A protein surface that mixes acidic groups with greasy side chains poses a double problem: a binder must cover the grease without leaving buried charges unpartnered. The site here, on a DUF4440 domain-containing protein from Bacteroidota, is of this kind, and the binder is a nanobody. All structures and binding effects below are computed, not measured, and may be mistaken.

Target sequence: MSSIILNEQKILDIENQLREAMQKSDVGILDQLLHDDLLFVLSDGEVITKEMDLETHRSGNLVLEEITSSIDSVKQIGENVVVTLSSKIKGKMLEQNFEGNFRYLRVWKMFDGQLKVIAGSCVAI

Starting nanobody: QVQLQESGGGLVQPGGSLRLSCAASGFTLSSKVMGWFRQAPGKEREFVAASSSIFNATNYADSVKGRFTISTDNAKNTVYLQMNSLNSGDTAVYYCAAIRNQFLMSEKDKFWNYWGQGTQVTVSS

Here is the predicted structure of the unmutated complex.
Amino acid sequence: MSSIILNEQKILDIENQLREAMQKSDVGILDQLLHDDLLFVLSDGEVITKEMDLETHRSGNLVLEEITSSIDSVKQIGENVVVTLSSKIKGKMLEQNFEGNFRYLRVWKMFDGQLKVIAGSCVAI
Amino acid sequence: QVQLQESGGGLVQPGGSLRLSCAASGFTLSSKVMGWFRQAPGKEREFVAASSSIFNATNYADSVKGRFTISTDNAKNTVYLQMNSLNSGDTAVYYCAAIRNQFLMSEKDKFWNYWGQGTQVTVSS
Repeated sequence: MSSIILNEQKILDIENQLREAMQKSDVGILDQLLHDDLLFVLSDGEVITKEMDLETHRSGNLVLEEITSSIDSVKQIGENVVVTLSSKIKGKMLEQNFEGNFRYLRVWKMFDGQLKVIAGSCVAI
Repeated sequence: QVQLQESGGGLVQPGGSLRLSCAASGFTLSSKVMGWFRQAPGKEREFVAASSSIFNATNYADSVKGRFTISTDNAKNTVYLQMNSLNSGDTAVYYCAAIRNQFLMSEKDKFWNYWGQGTQVTVSS
């Protein structure tokens, strides 16, 4: 089946791939799933780039040990798919344990048969 | 607009102490990863210390561990570097800096987005 039709199950699968890559700090898979020109807005209003996001995982200083996610909505708008989700995250920053709850918005777009994140934001909830 | 203003540099004898201050404006200090770098003449800028209030985490370059302490005063929106047991190798311009990505604690200066003008520390014989 060609990749012309995007459905909710395909989005759930790609979101799970992203989540797993974050938990494993798999920079190779993250590099494949994130568009090079991605912009992401953090809770404090700062805008970060793909290179900064990859470095978060490459550095080894932040480890996301558990990510429990629930998709809130999935909407296809042309060749883009807008996803909102809620995640509970537990992990470590260096020696310090943390946990938090976040609402994400991510925009996925198809490029040569592969979905990539092109934009997003998160807020603490 | 973000501004970082260092103060407290000066001339000190070997074995002495200094405390550097960095006043931040244009953002809430506790929402960023804050840090210090230093640069001796003709050398590359090197990491000294970093602090994340969100994760209650600190990181230090090996050369300063046990001698330097980074701390913050959120009410004054100010980060400090307490420098003890100073030696000639600590002579440098010290820069206050911040990372836009609150989840990234990096020792690589290219990921630090906001920089102060620097304050000179000289350890004289």

Numbering runs sequentially along each chain, not by an antibody scheme. At the start, the binder's CDR1 loop meets the target's acidic Asp44 and Glu46, CDR2 lies against the nonpolar Met93, Leu94 and Phe98, and CDR3 spreads over the helix carrying Glu55 and Thr56. Each trial mutates the best design so far, called the template, and is compared with it.

Q: I'm worried that p.Glu107Leu with p.Lys108Glu might wreck binding. Should I be?

A: Yes, binding is predicted to worsen sharply. In CDR3, Lys108 forms a salt bridge with the target's Glu55, while Glu107 has no lasting partner. The mutant cannot be placed reliably. Putting an acid opposite Glu55 could cause repulsion, but this trial cannot separate the mutations.

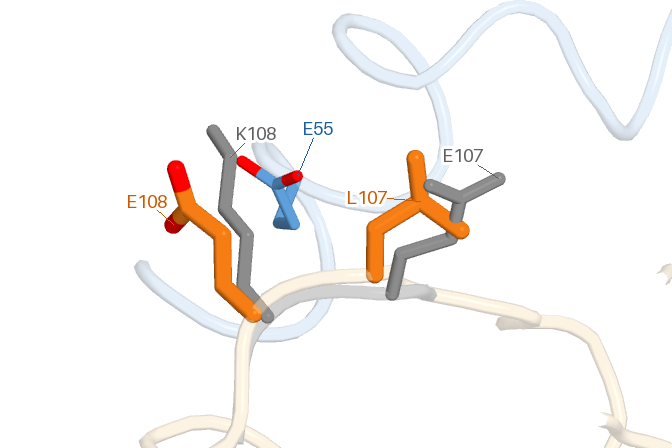
Binder p.Lys108Glu and p.Glu107Leu near target Glu55, with old side chains gray, new ones orange and target residues blue. Only one of the repeated predictions is pictured each time, with dashes for its possible hydrogen bonds; the discussion ignores those that don't recur across predictions.

Q: Which direction does binding move with p.Glu107Leu alone?

A: Steeply downward in the prediction, again without a trustworthy pose. This mutation is damaging enough by itself, so the previous loss cannot be pinned on position 108. The contacts offer no explanation, though Glu107 may help shape CDR3.

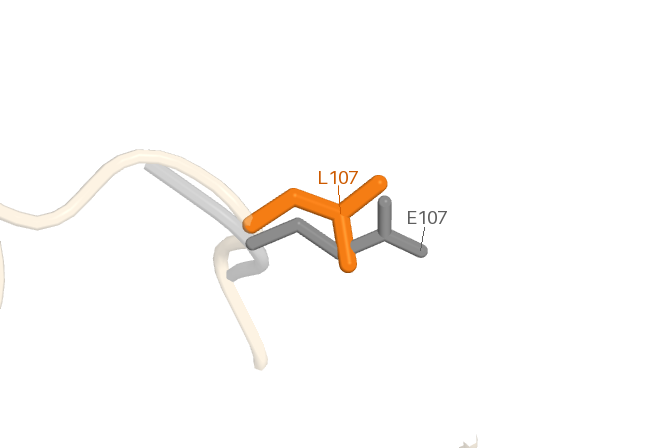
Binder p.Glu107Leu, with no target residue close enough to draw.

Q: Do p.Lys32Phe and p.Met105Leu undermine what the template does well?

A: Yes, predicted binding weakens. Lys32 in CDR1 pairs with the target's Asp44 and Glu46, whereas the uncharged phenylalanine finds no steady partner. In CDR3, Leu105 keeps methionine's backbone hydrogen bond to target Asn61 and its contact with Met93, but loses Leu94. Either change could contribute.

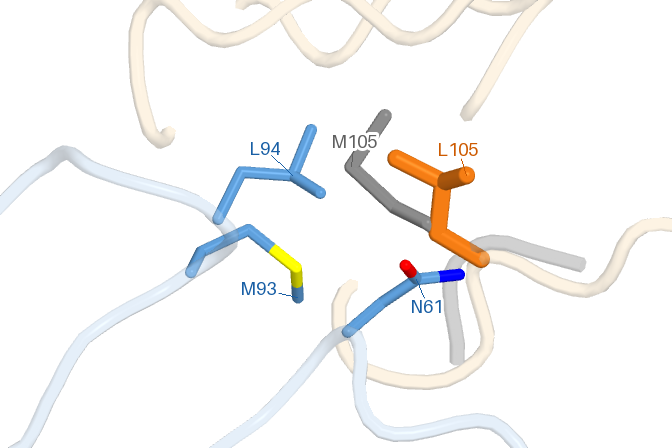
Binder p.Met105Leu with target Asn61, Met93 and Leu94.

Q: Should I worry that p.Arg100Lys might spoil binding?

A: No, it is predicted to enhance it. Like arginine, lysine at this CDR3 position rests against the target's Glu46 and hydrogen-bonds to the backbone of Val47. It also reaches Met52, and binder Ser31 gains contact with Asp44. The slimmer side chain may fit better while keeping the positive charge. Lys100 joins the template.

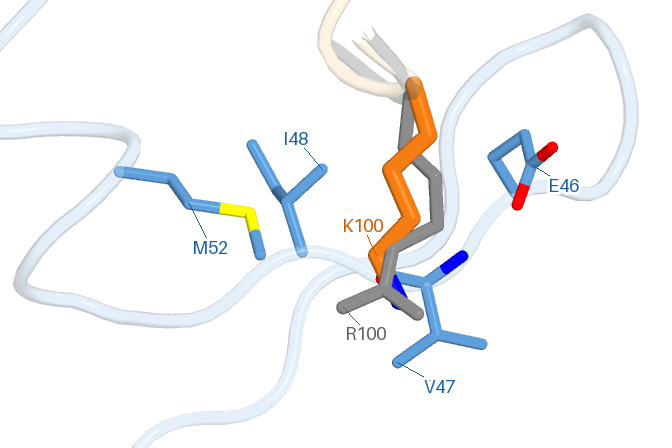
Binder p.Arg100Lys with target Glu46, Val47, Ile48 and Met52.

Q: Which way does binding go with p.Phe111Gln?

A: Nowhere; the prediction stays about flat. Phe111 in CDR3 leans on the target's Glu51 and Glu55, and glutamine keeps only Glu55. Elsewhere, binder Gln102 gains a hydrogen bond to Ser43 while Lys100 loses its bond to Val47. An aromatic ring seems dispensable against these polar neighbours, but the template keeps Phe111.

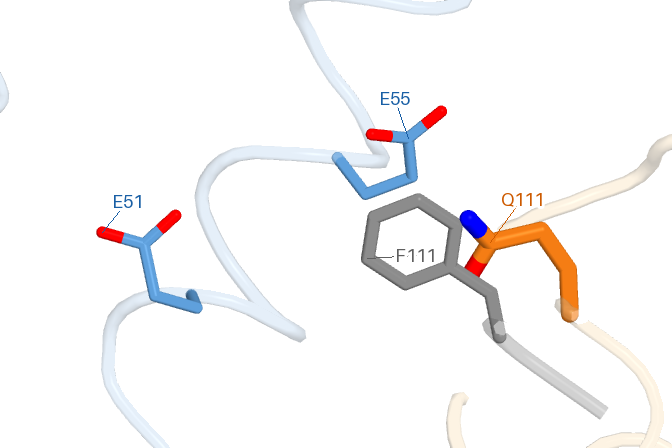
Binder p.Phe111Gln with target Glu51 and Glu55.

Q: Does p.Lys32Arg undercut the template's hold on the target?

A: Yes, severely, according to the prediction. Lys32's salt bridges to the target's Asp44 and Glu46 give way to a complex with no dependable pose. Arginine keeps the charge, so charge alone seems insufficient. Its broad, flat tip may not suit the spot that lysine's compact amino group occupies.

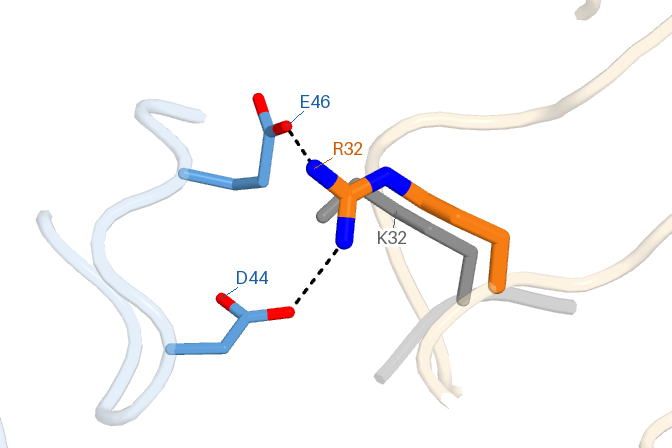
Binder p.Lys32Arg with target Asp44 and Glu46.

Q: I'm uneasy about p.Met105His. Should I be?

A: Yes, binding is expected to weaken. Histidine still touches the target's Met93 and Leu94, but the backbone hydrogen bond to Asn61 becomes a simple contact, and binder Lys100 loses Val47 and Met52. A polar ring is plausibly a poorer match than methionine for this greasy patch.

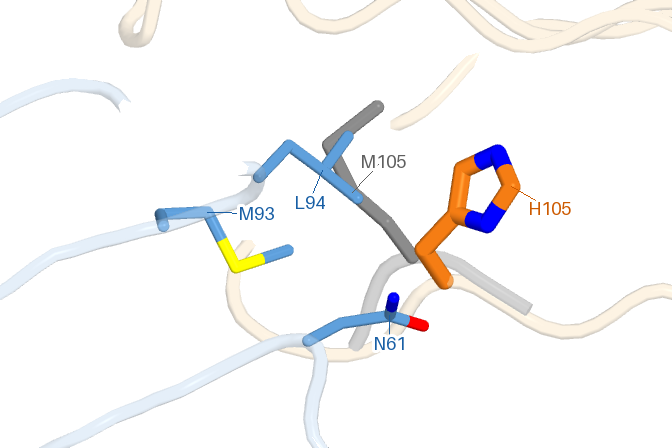
Binder p.Met105His with target Asn61, Met93 and Leu94.

Q: Where does p.Ser106Asp take binding?

A: Far downward, as modelled. Ser106 in CDR3 only grazes the target's Glu55, and aspartate gains a hydrogen bond to Asn61, so the contacts alone do not explain the drop. A negative charge near Glu55 may cost more than the new bond repays.

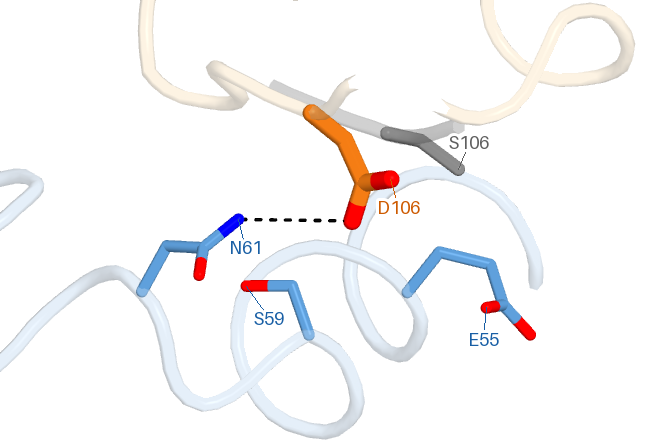
Binder p.Ser106Asp with target Glu55, Ser59 and Asn61.

Q: Do p.Lys32Asn and p.Asn56Gln undermine the template's strengths?

A: Yes, predicted binding falls a long way. The short, neutral Asn32 gives up the salt bridges to the target's Asp44 and Glu46, while CDR2 position 56 just brushes Gln96 before and after. Binder Phe55 and Asn59 also lose Phe98 and Leu94, respectively. Losing lysine is the likelier cause, though it is not isolated here.

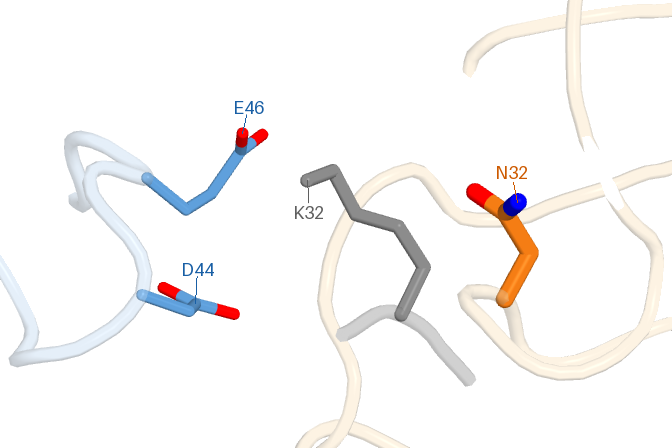
Binder p.Lys32Asn with target Asp44 and Glu46.

Q: Might p.Ala57Tyr wreck binding?

A: Yes, a large loss is predicted. Ala57 in CDR2 sits against the target's Gln96; tyrosine meets Leu94 instead, and binder Asn59 loses its own contact there. More distant contacts, from binder Ser31 to Asp44 and Lys100 to Met52, also vanish. The long, rigid ring may push the interface out of register.

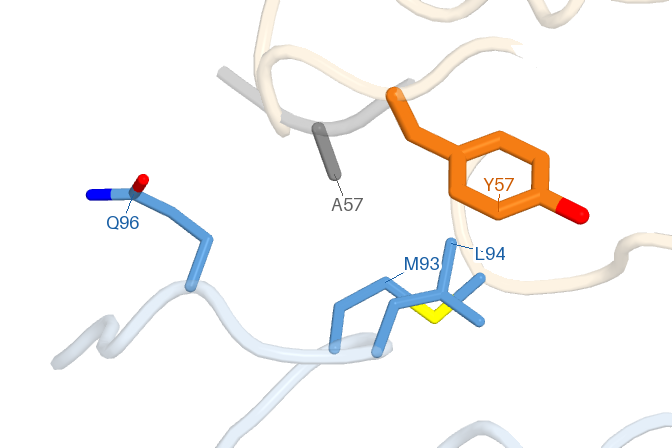
Binder p.Ala57Tyr with target Met93, Leu94 and Gln96.

Q: Which direction does binding move with p.Leu104Arg?

A: Sharply downward in the model. Leu104 in CDR3 lies against the target's Glu55, which might seem to invite a positive charge, yet the arginine variant has no reliable pose. The side chain may be too long for this position beside the helix.

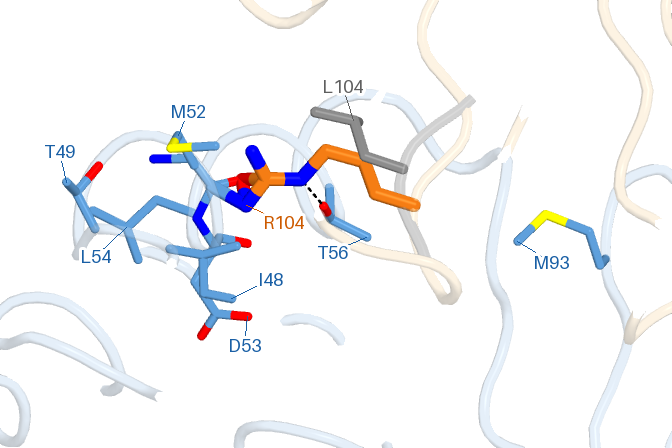
Binder p.Leu104Arg with target Ile48, Thr49, Met52, Asp53, Leu54, Thr56 and Met93.

Q: Do p.Ala57Leu and p.Leu104Asn undermine what the template does well?

A: No, they are predicted to build on it. Leu57 keeps the target's Gln96 and adds Met93 and Phe98, while binder Ile54 and Phe55 reach Phe102. Asn104 leaves Glu55 to rest on Thr56 and hydrogen-bond with Ser59 and Asn61. Each side chain appears to match its surroundings, one greasy and one polar.

The gain comes despite the loss of binder Lys108's salt bridge, Lys100's bond to Val47 and Met105's bond to Asn61. Both mutations enter the template, and this trial cannot divide the credit.

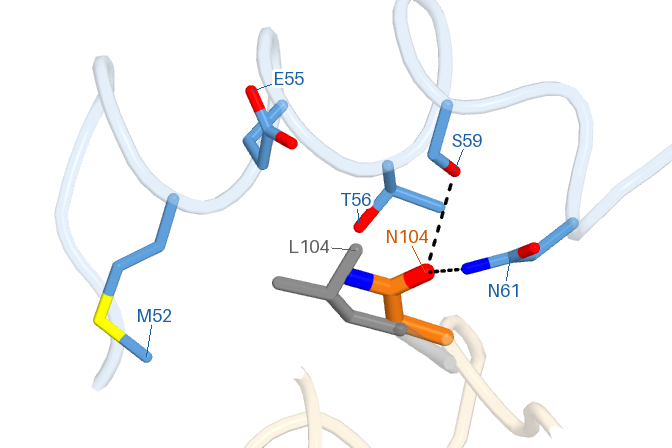
Binder p.Leu104Asn with target Met52, Glu55, Thr56, Ser59 and Asn61.

Q: I'm worried about p.Asn101Tyr with p.Asn104Leu. Should I be?

A: Yes, binding is predicted to worsen. In CDR3, Tyr101 keeps the target's Ile48 and adds Leu42, but gives up asparagine's hydrogen bond to Thr56. Leu104 lies along Met52, Glu55 and Thr56 without the bonds to Ser59 and Asn61. The pose shifts, suggesting that extra packing does not replace these directional anchors.

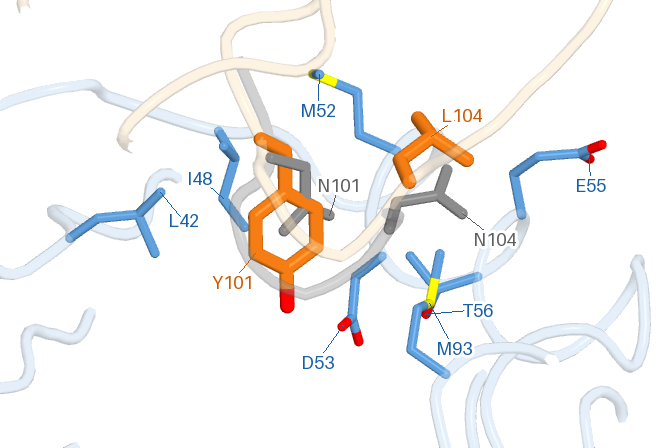
Binder p.Asn101Tyr and p.Asn104Leu with target Leu42, Ile48, Met52, Asp53, Glu55, Thr56 and Met93.

Q: Which way does binding go with p.Asn104Leu alone?

A: Far downward in the prediction, with no credible pose. Leucine's side chain cannot hydrogen-bond to the target's Ser59 and Asn61, and this trial shows that the template depends on Asn104. Context seems to matter: Leu104 gives a pose in the earlier templates with Ala57, and does less harm when Tyr101 accompanies it.

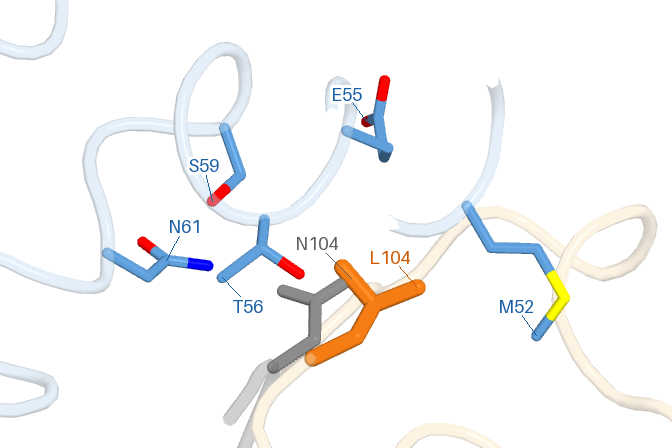
Binder p.Asn104Leu with target Met52, Glu55, Thr56, Ser59 and Asn61.

Q: Does p.Met105Ile undercut the template?

A: No, predicted binding improves. Isoleucine touches the target's Met93 and Leu94 just as methionine does, so the contacts do not reveal why. Its stiffer, branched side chain may steady the loop while staying nonpolar. Ile105 is carried forward.

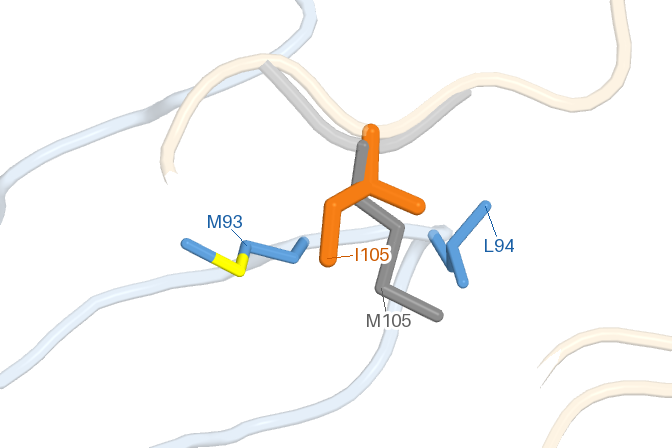
Binder p.Met105Ile with target Met93 and Leu94.

Q: Should I fear that p.Leu57Ala with p.Asn101Tyr will hurt binding?

A: Yes, weaker binding is predicted. Ala57 touches the target's Leu94 in place of Met93, Gln96 and Phe98, and Tyr101 again trades the Thr56 hydrogen bond for broader packing. The pose shifts, and binder Ile54 and Phe55 lose Phe102. Neither mutation can be blamed alone, and the template stands.

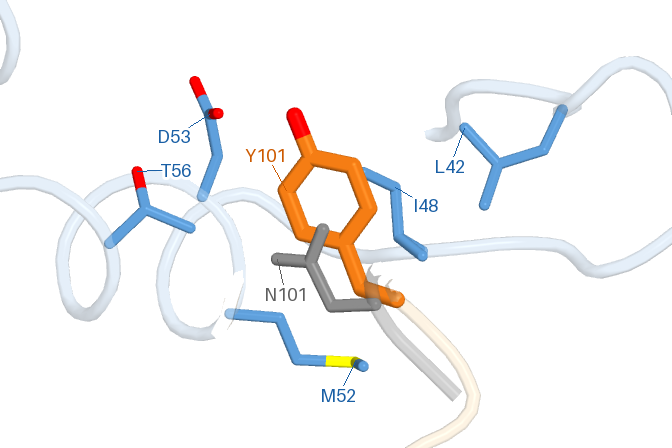
Binder p.Asn101Tyr with target Leu42, Ile48, Met52, Asp53 and Thr56.

The best design overall carries p.Ala57Leu, p.Arg100Lys, p.Leu104Asn and p.Met105Ile. It is predicted to bind far better than the starting nanobody, with a confidently modelled interface.

Its sequence: QVQLQESGGGLVQPGGSLRLSCAASGFTLSSKVMGWFRQAPGKEREFVAASSSIFNLTNYADSVKGRFTISTDNAKNTVYLQMNSLNSGDTAVYYCAAIKNQFNISEKDKFWNYWGQGTQVTVSS

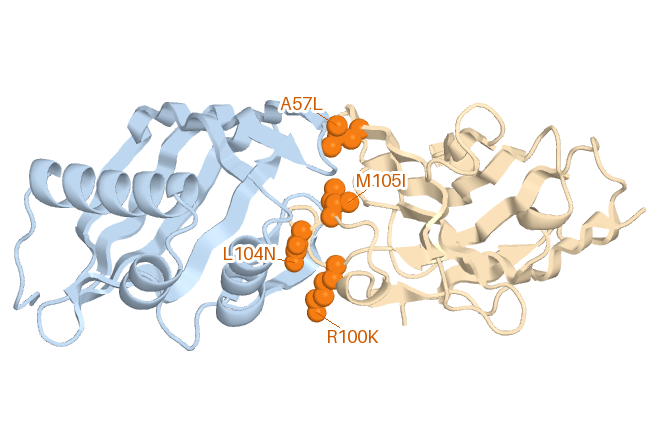
The final complex, with the target pale blue, the binder pale orange and side chains that differ from the start as orange spheres.

Against this target, the predictions favor matching each patch in both chemistry and size. The acidic Asp44 and Glu46 suit lysine at binder position 32, with another lysine at 100 lying against Glu46 and Met52; arginine does worse at both. The nonpolar patch of Met93, Leu94, Phe98 and Phe102 suits Phe55 flanked by medium-sized aliphatic residues: isoleucine at 105, and leucine at 57 when paired with Asn104. The polar Thr56, Ser59 and Asn61 suit short hydrogen-bonding side chains, with asparagine directly supported at 104 and, less conclusively, at 101. Position 111 tolerates phenylalanine or glutamine.

The predictions disfavor tyrosine at 57, arginine at 104, histidine at 105 and aspartate at 106. They also disfavor replacing Glu107 with leucine, even though that glutamate makes no steady contact with the target.